Side-chain changes in a nanobody against a Curtobacterium DUF7674 protein

The target is a DUF7674 domain-containing protein from Curtobacterium.

Target sequence: MTPNKWGEQFVAKHPEYKHLLDDPVNWDDNQDLMEHLFLGDIVIQISAAYRLDPTDARIQKTLDDLEIDYASGEEWLQNAIAVSFVESLGRRSPIVGLLGPELRQVAREMLHVK

Starting nanobody, numbered sequentially along the chain: QLQLVESGGGLVQAGGSLRLSCTASGSVALWGWFRQGPGKEREFVAFIFVVSDSAYYADSVKGRFTISRDNAKNTLYLQMNSLKSEDTAVYYCAAKSVENVLGYVWGKGTRVTVSS

Predicted structure:
């Protein structure tokens, strides 16, 4: 699966991120999705959503699908989710407490959380 | 409102070096450098995540450019070494704050011209 196809499928399930695919900043000169920037942008958006309303169902839906995509994904996707999503949350983010099993283990290794 | 102020652009000979600076007025979660060369679309140069301190580079600049930051000054740097004519571009600082998720804040850009 390519970054382009993955990103389009992810936004189809999570339309709150459609604006990220519409922003030229997330695409390189070859029209390939820059998955690291895309995932970093998602961190920023869900962190702001959590501060506004910690019970926003879209937060957990996002995390659940990233857990699935990490568990079944190719190495490029696993690396992007680990480095640009999980590590970018930071150890103090309350969202770390909402991660599923695979991403919680990534957080233990990269952020040194329990 | 997050604001970015860039400096350091100029005229430099091929093989030379230049350092760009970008100072932010507020908290930044992720920021970096983009550039737009003559007749080209804007392209990614380098990015750094503040929390992880992880940096990413376009293939065309790896080994020649180094992105870094100074937390005390809230300033992002781009050290550009071994400059080539194809590095000629307007360089833009771009950032995303932890509080505003609906797009990047952009600087006005600083012009880098590499003469042969």
């Amino acid at each position: 699966m390519t970054p382009n196809k993955w990103g389009e499928q992810f936004v189809a399930k999570h339309p709150e991120y459609k604006h990220l695919l519409d922003d030229p900043v997330n695409w390189d000169d070859n029209q390939d999705l820059m998955e690291h920037l895309f995932l970093g942008d998602i961190v920023i958006q869900i962190s702001a959503a959590y501060r506004l309303d910690p019970t926003d169902a879209r937060i957990q839906k996002t995390l659940d699908d990233l857990e699935i995509d990490y568990a079944s994904g190719e190495e490029w996707l696993q690396n992007a989710i680990a480095v640009s999503f999980v590590e970018s949350l930071g150890r103090r983010s309350p969202i770390v407490g909402l991660l599923g099993p695979e991403l919680r283990q990534v957080a233990r290794e990269m952020l040194h959380v329990k | 409102q997050l604001q970015l102020v860039e400096s350091g652009g100029g005229l430099v000979q091929a093989g030379g070096s230049l350092r760009l600076s970008c100072t932010a007025s507020g908290s930044v979660a992720l920021w970096g450098w983009f550039r737009q060369g003559p007749g080209k679309e804007r392209e990614f140069v380098a990015f750094i995540f503040v929390v992880s301190d992880s940096a990413y580079y376009a293939d065309s600049v790896k080994g020649r450019f180094t992105i870094s930051r100074d937390n005390a000054k809230n300033t992002l740097y781009l050290q550009m070494n071994s400059l080539k004519s194809e590095d000629t571009a307007v360089y833009y600082c771009a950032a995303k704050s932890v509080e505003n998720v609906l797009g990047y804040v952009w600087g006005k850009g600083t012009r880098v011209t590499v003469s042969s």

The structures and binding effects described here are computed, so they are plausible estimates rather than measurements.

The first mutant carries V98E, and owing to this change the complex is predicted to strengthen greatly. The binder's Val98 only grazes target Arg51, and the glutamate likewise makes just light contact, with target Ala48 and Arg51. Elsewhere, binder Leu30 comes to rest on target Leu37, and binder Phe47 on target His36. A negative charge near the positive arginine is a likely source of the gain, although the added packing may contribute. This mutant becomes the incumbent, the best design so far and the one on which the next change is made.

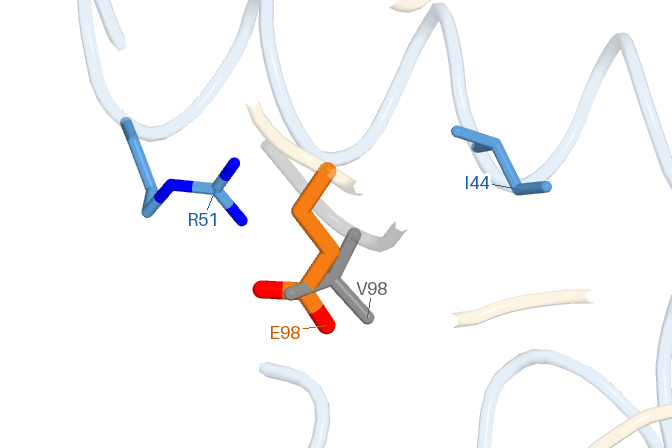
Close-up of V98E, with the old side chain in gray, the new one in orange, and target Ile44 and Arg51 in blue. In every panel, a dashed line is a polar contact in that particular model; some don't hold up in repeat predictions, and the text doesn't count them.

Relative to the incumbent, S97L is predicted to bind far worse. Binder Ser97 lies at the edge of contact with target Ile44, and with leucine there the nanobody cannot be placed on the target with confidence. The position may lack room for a larger side chain, but there are no reliable new contacts to confirm this. Serine stays.

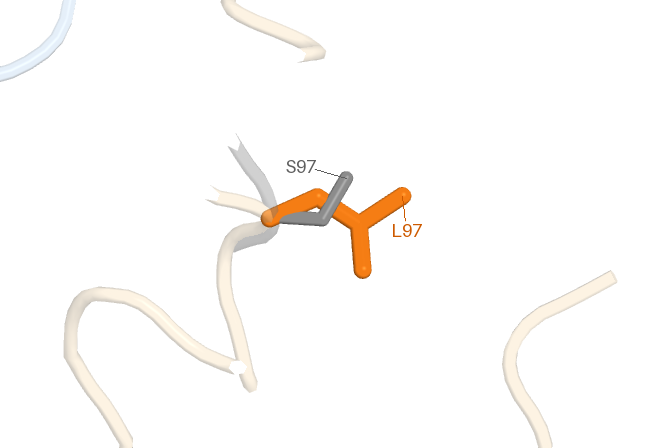
Close-up of S97L, with no target residue near enough to be drawn.

Predicted binding with V101M worsens sharply. Binder Val101 sits against Ile44 and Gln45 on a target helix, whereas the methionine mutant has no dependable modelled arrangement. Both side chains are nonpolar, so the difficulty is probably one of shape: valine is short and compact, while methionine is long and flexible. The change is dropped.

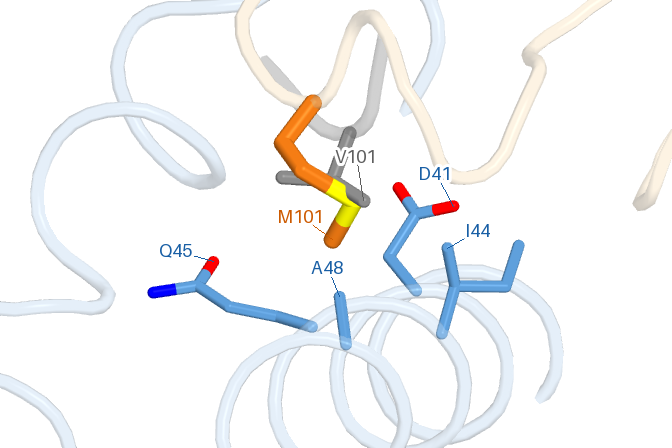
Close-up of V101M with target Asp41, Ile44, Gln45 and Ala48.

Owing to L102Y, the modelled complex strengthens. Binder Leu102 lies against target His19, and tyrosine keeps the same partner. The gain presumably comes from the quality of that contact, since a flat aromatic ring can offer a histidine ring a broader face than branched leucine can. Tyr102 joins Glu98 in the incumbent.

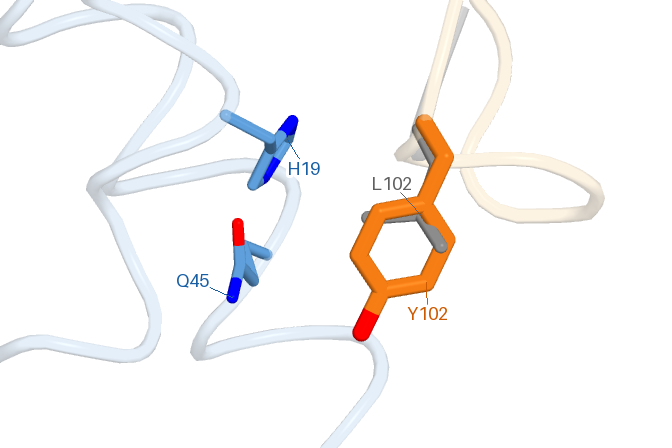
Close-up of L102Y with target His19 and Gln45.

Compared with this incumbent, Y56F is expected to bind better. Binder Tyr56 rests on target His36 and hydrogen-bonds to both His36 and Ser84. Phenylalanine gives up those bonds, keeps the His36 packing and adds contact with target Val83. A hydroxyl must shed water to bond within an interface, so its bonds may bring little net benefit, and here a nonpolar fit against valine appears to be worth more. Phe56 is carried forward.

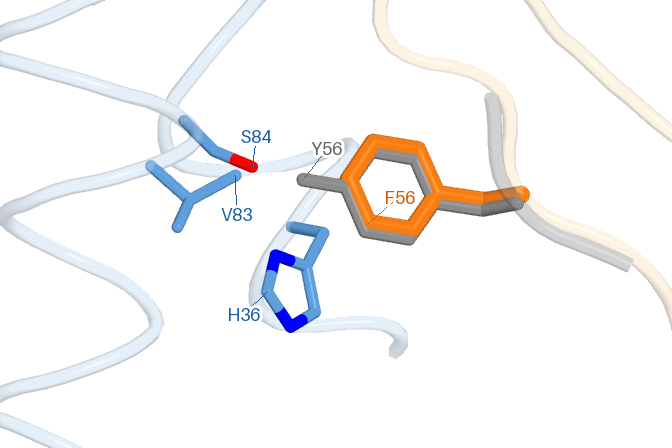
Close-up of Y56F with target His36, Val83 and Ser84.

Binding with E98T is predicted to worsen. In the current incumbent, binder Glu98 lies against target Arg51 and forms a salt bridge with it. Threonine replaces these contacts with a backbone hydrogen bond to the same residue. A short, neutral side chain seems a poor substitute for the charge pair, which agrees with the earlier preference for glutamate over valine. Glu98 is retained.

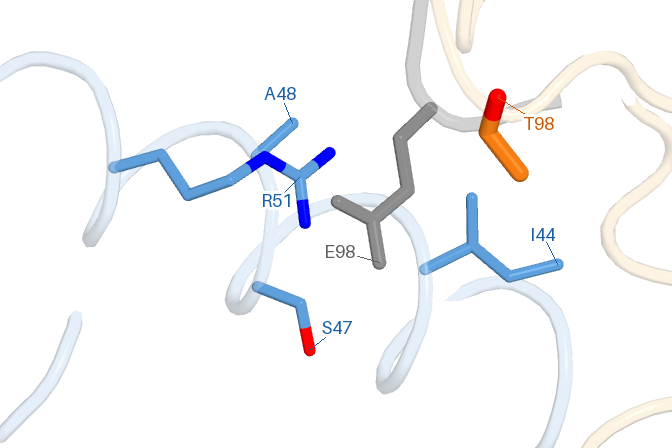
Close-up of E98T with target Ile44, Ser47, Ala48 and Arg51.

As a result of F56Q, the computed complex weakens greatly. Glutamine still meets target His36 but loses the contact that phenylalanine makes with Val83. Nearby, target Ser88 exchanges binder Val51 for binder Phe49 as its partner. A flexible, polar amide is probably ill suited to a surface that takes a rigid, nonpolar ring well. The incumbent keeps Phe56.

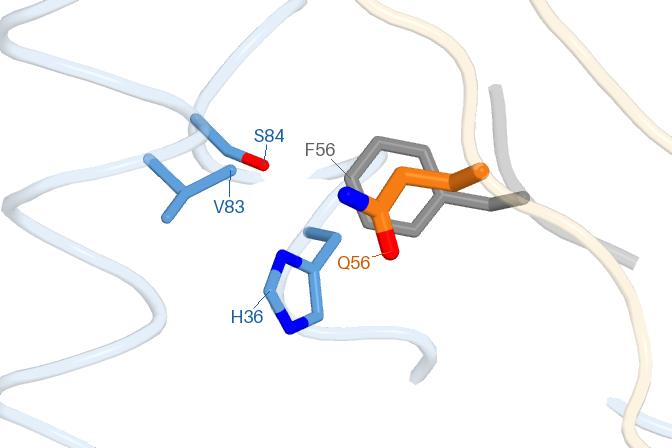
Close-up of F56Q with target His36, Val83 and Ser84.

Relative to the incumbent, Y102T is predicted to bind worse. Where binder Tyr102 leans on target His19, the much shorter threonine scarcely reaches it. Taken with the result for leucine, this suggests that the position benefits from both reach and a broad ring surface. Tyrosine stays.

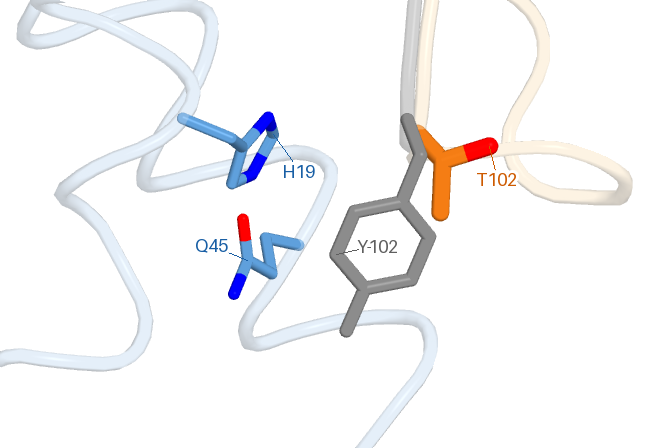
Close-up of Y102T with target His19 and Gln45.

Predicted binding with V101P holds at about the same level. Proline preserves valine's contacts with target Ile44 and Gln45 and adds Ala48. Binder Tyr102 also gains packing against target Gln45, while binder Lys96 loses its packing against target Asp41, and these shifts may offset one another. Proline is compact and nonpolar like valine, which could explain why it is tolerated where methionine is not. With no clear advantage to the change, Val101 remains.

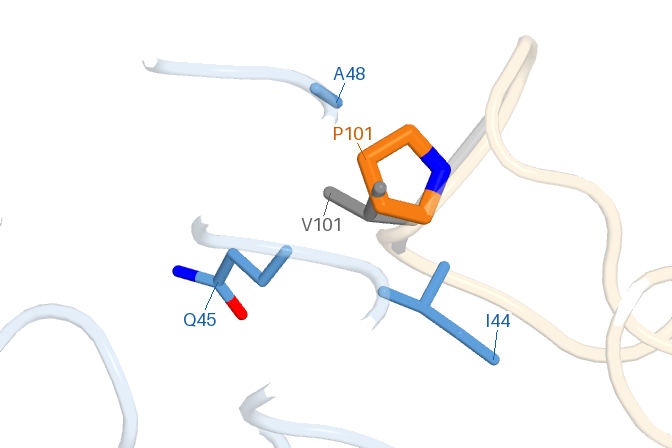
Close-up of V101P with target Ile44, Gln45 and Ala48.

Owing to F56L, the complex is expected to weaken severely. Leucine touches target His36 but no longer covers Val83, and binder Phe47 loses its own contact with His36. Hydrophobic character alone therefore seems insufficient at position 56. The phenyl ring may be needed both to span the two target residues and to support the neighbouring packing. The change is not kept.

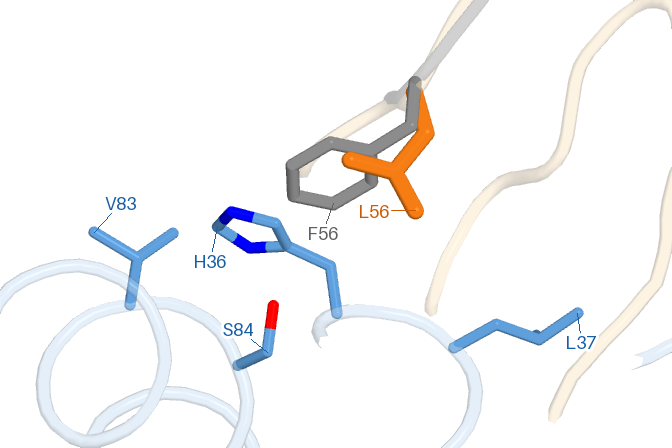
Close-up of F56L with target His36, Leu37, Val83 and Ser84.

Set against the incumbent, Y104S is predicted to bind less well. Binder Tyr104 packs against target Val25 and Asp41 and also hydrogen-bonds to Asp41. Serine loses all of this and bonds instead to Asp23 in a target loop, with which binder Lys96 gains a salt bridge. The new polar contacts apparently fall short of replacing the ring and its bond to Asp41. Tyr104 is retained.

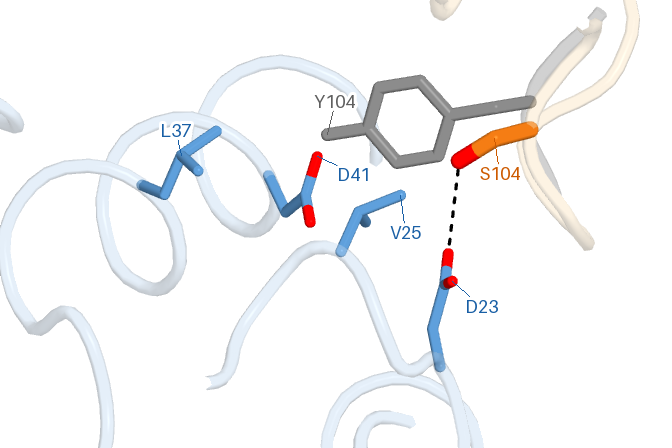
Close-up of Y104S with target Asp23, Val25, Leu37 and Asp41.

Modelled binding with F47Y worsens. Binder Phe47 lies across target His36 and Leu37, and tyrosine keeps both contacts while adding a hydrogen bond to the Leu37 backbone. The contacts alone do not explain the decline. As at position 56, taking a hydroxyl out of water may cost more than its bond returns. Phenylalanine stays.

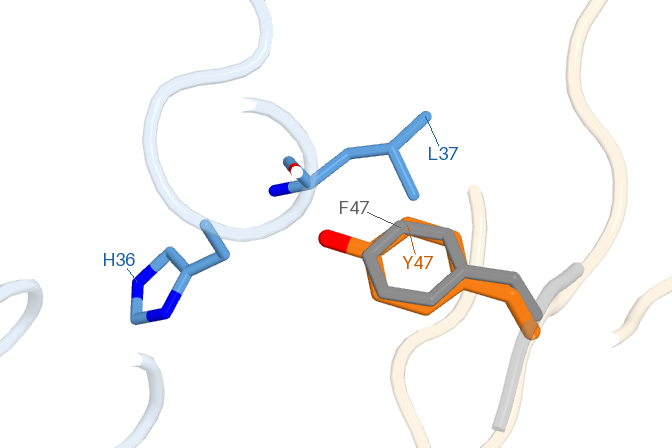
Close-up of F47Y with target His36 and Leu37.

With V101Q in place, the predicted complex becomes much weaker. Valine's close fit against target Ile44 and Gln45 gives way to glancing contacts with target His19, Ile44, Gln45 and Ala48. Glutamine approaches a wider area but settles on none of it. Together with the methionine and proline mutants, this points to a site that prefers a compact nonpolar residue to a long, flexible one. The incumbent is unchanged.

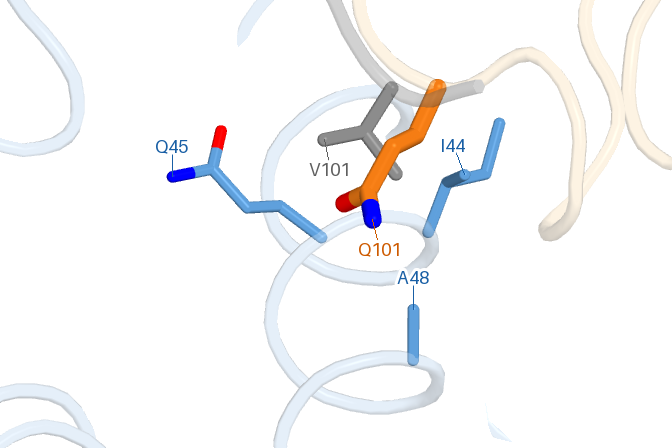
Close-up of V101Q with target Ile44, Gln45 and Ala48.

Relative to the incumbent, F47L is expected to bind far worse. Leucine retains the contact with target Leu37 but lets go of His36. Other contacts go too, as binder Phe49 parts from target Ser84 and binder Val51 from target Ser88. The ring at position 47 may thus help to seat a whole stretch of the nanobody. The change is discarded.

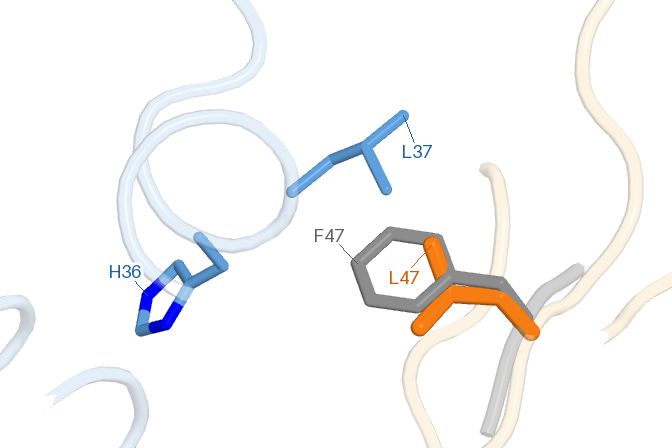
Close-up of F47L with target His36 and Leu37.

Computed binding with F47H falls steeply. Like leucine, histidine meets target Leu37 without holding His36, and binder Phe49 again loses target Ser84. Histidine is aromatic, but its ring is smaller and more polar than that of phenylalanine. The results at this position are consistent with a need for a six-membered ring, preferably without a polar group. Phe47 remains.

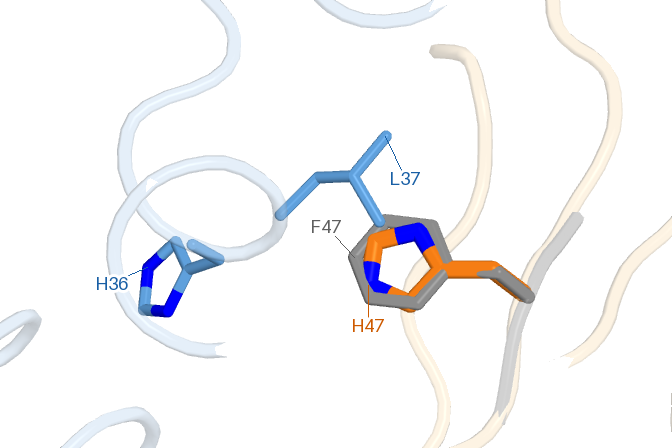
Close-up of F47H with target His36 and Leu37.

Owing to K96R, the complex is predicted to weaken. Arginine reproduces the contacts of binder Lys96, lying against target Asp41 and Ile44 and forming a salt bridge with Asp41. However, the salt bridge between binder Glu98 and target Arg51 disappears. The bulkier charged group may shift the binder's loop enough to separate that pair, so even a conservative change has to be judged across the whole interface. Lysine is kept.

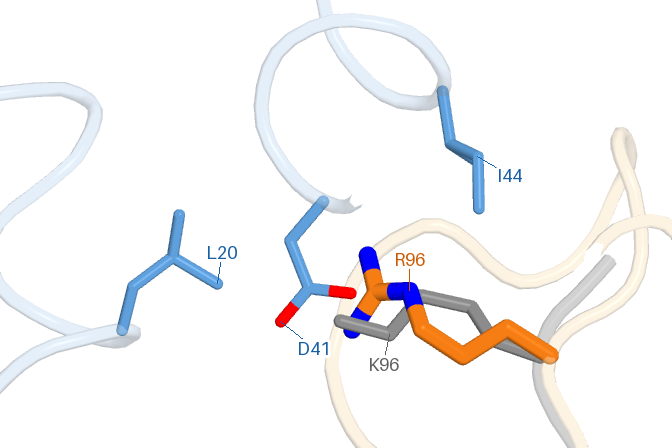
Close-up of K96R with target Leu20, Asp41 and Ile44.

Compared with the incumbent, Y104N is predicted to bind much more weakly. Tyrosine engages target Val25 and Asp41, while the asparagine mutant yields no trustworthy placement on the target. Asparagine, like serine, can form hydrogen bonds but lacks tyrosine's reach and ring surface, which may account for both losses. Why this loss is the larger cannot be read from the contacts. Tyr104 stays.

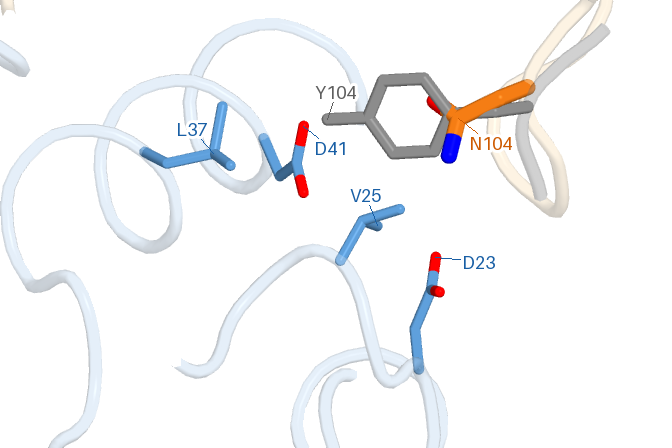
Close-up of Y104N with target Asp23, Val25, Leu37 and Asp41.

Binding with L30P is expected to worsen greatly. Binder Leu30 covers a nonpolar patch formed by target Leu37 and Ile44, and with proline the bound arrangement becomes uncertain. Proline has a shorter reach, restricts the backbone and lacks an amide hydrogen, so it could both uncover the patch and distort the binder's loop. Its acceptance at position 101 does not carry over to this site, and Leu30 is retained.

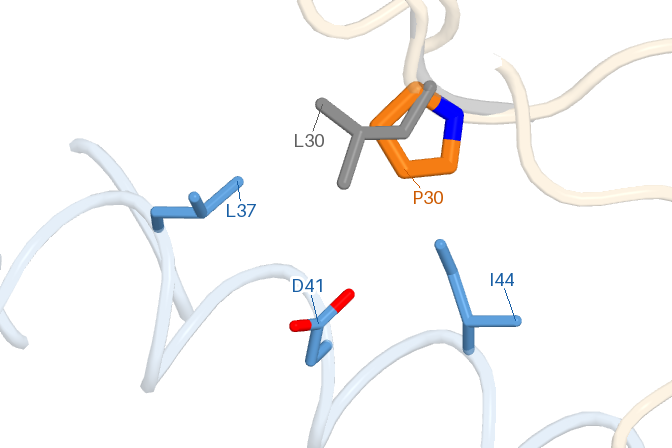
Close-up of L30P laid onto the incumbent's pose, with target Leu37, Asp41 and Ile44.

The best design overall combines V98E, L102Y and Y56F. It is predicted to bind far better than the starting nanobody, and its interface is modelled with confidence.

Final sequence: QLQLVESGGGLVQAGGSLRLSCTASGSVALWGWFRQGPGKEREFVAFIFVVSDSAFYADSVKGRFTISRDNAKNTLYLQMNSLKSEDTAVYYCAAKSEENVYGYVWGKGTRVTVSS

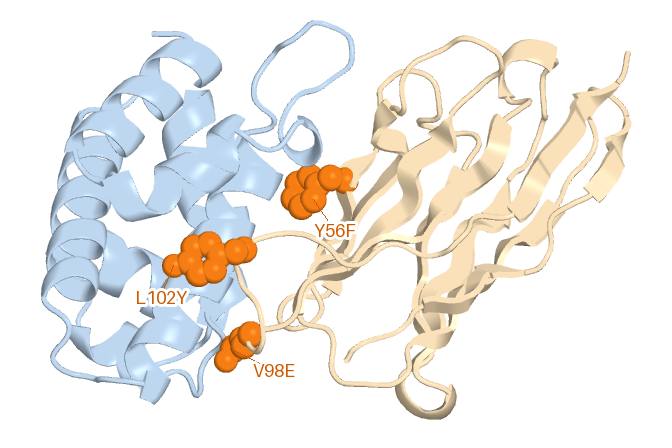
The whole final complex, with the target in pale blue, the binder in pale orange and the side chains that differ from the start as orange spheres.

Against this target, the predictions favor close nonpolar and aromatic packing on the helices, supported by matched charges. Phenylalanine is preferred at binder positions 47 and 56, where the rings share target His36 and extend to Leu37 and Val83, respectively. Around target Ile44, the favored binder residues are leucine at 30, a small serine at 97, and a compact valine or proline at 101. Tyrosine does best among the residues tried at binder position 102, against target His19, and at 104, against target Val25 and Asp41. The favored charge pairs are binder Lys96 with target Asp41 and binder Glu98 with target Arg51. Other contacts, such as those of binder Phe34 and Trp106 with target Val25, belong to the modelled interface but remain untested.

The predictions argue against smaller or more polar replacements for the binder's rings at 47 and 56, short polar residues at 102 and 104, long flexible side chains at 101, leucine at 97 and proline at 30. They also disfavor losing the salt bridge to target Arg51, whether through a neutral residue at binder position 98 or indirectly through arginine at 96. At positions 47 and 56 in particular, they favor a well-fitted plain ring over one that adds hydrogen bonds.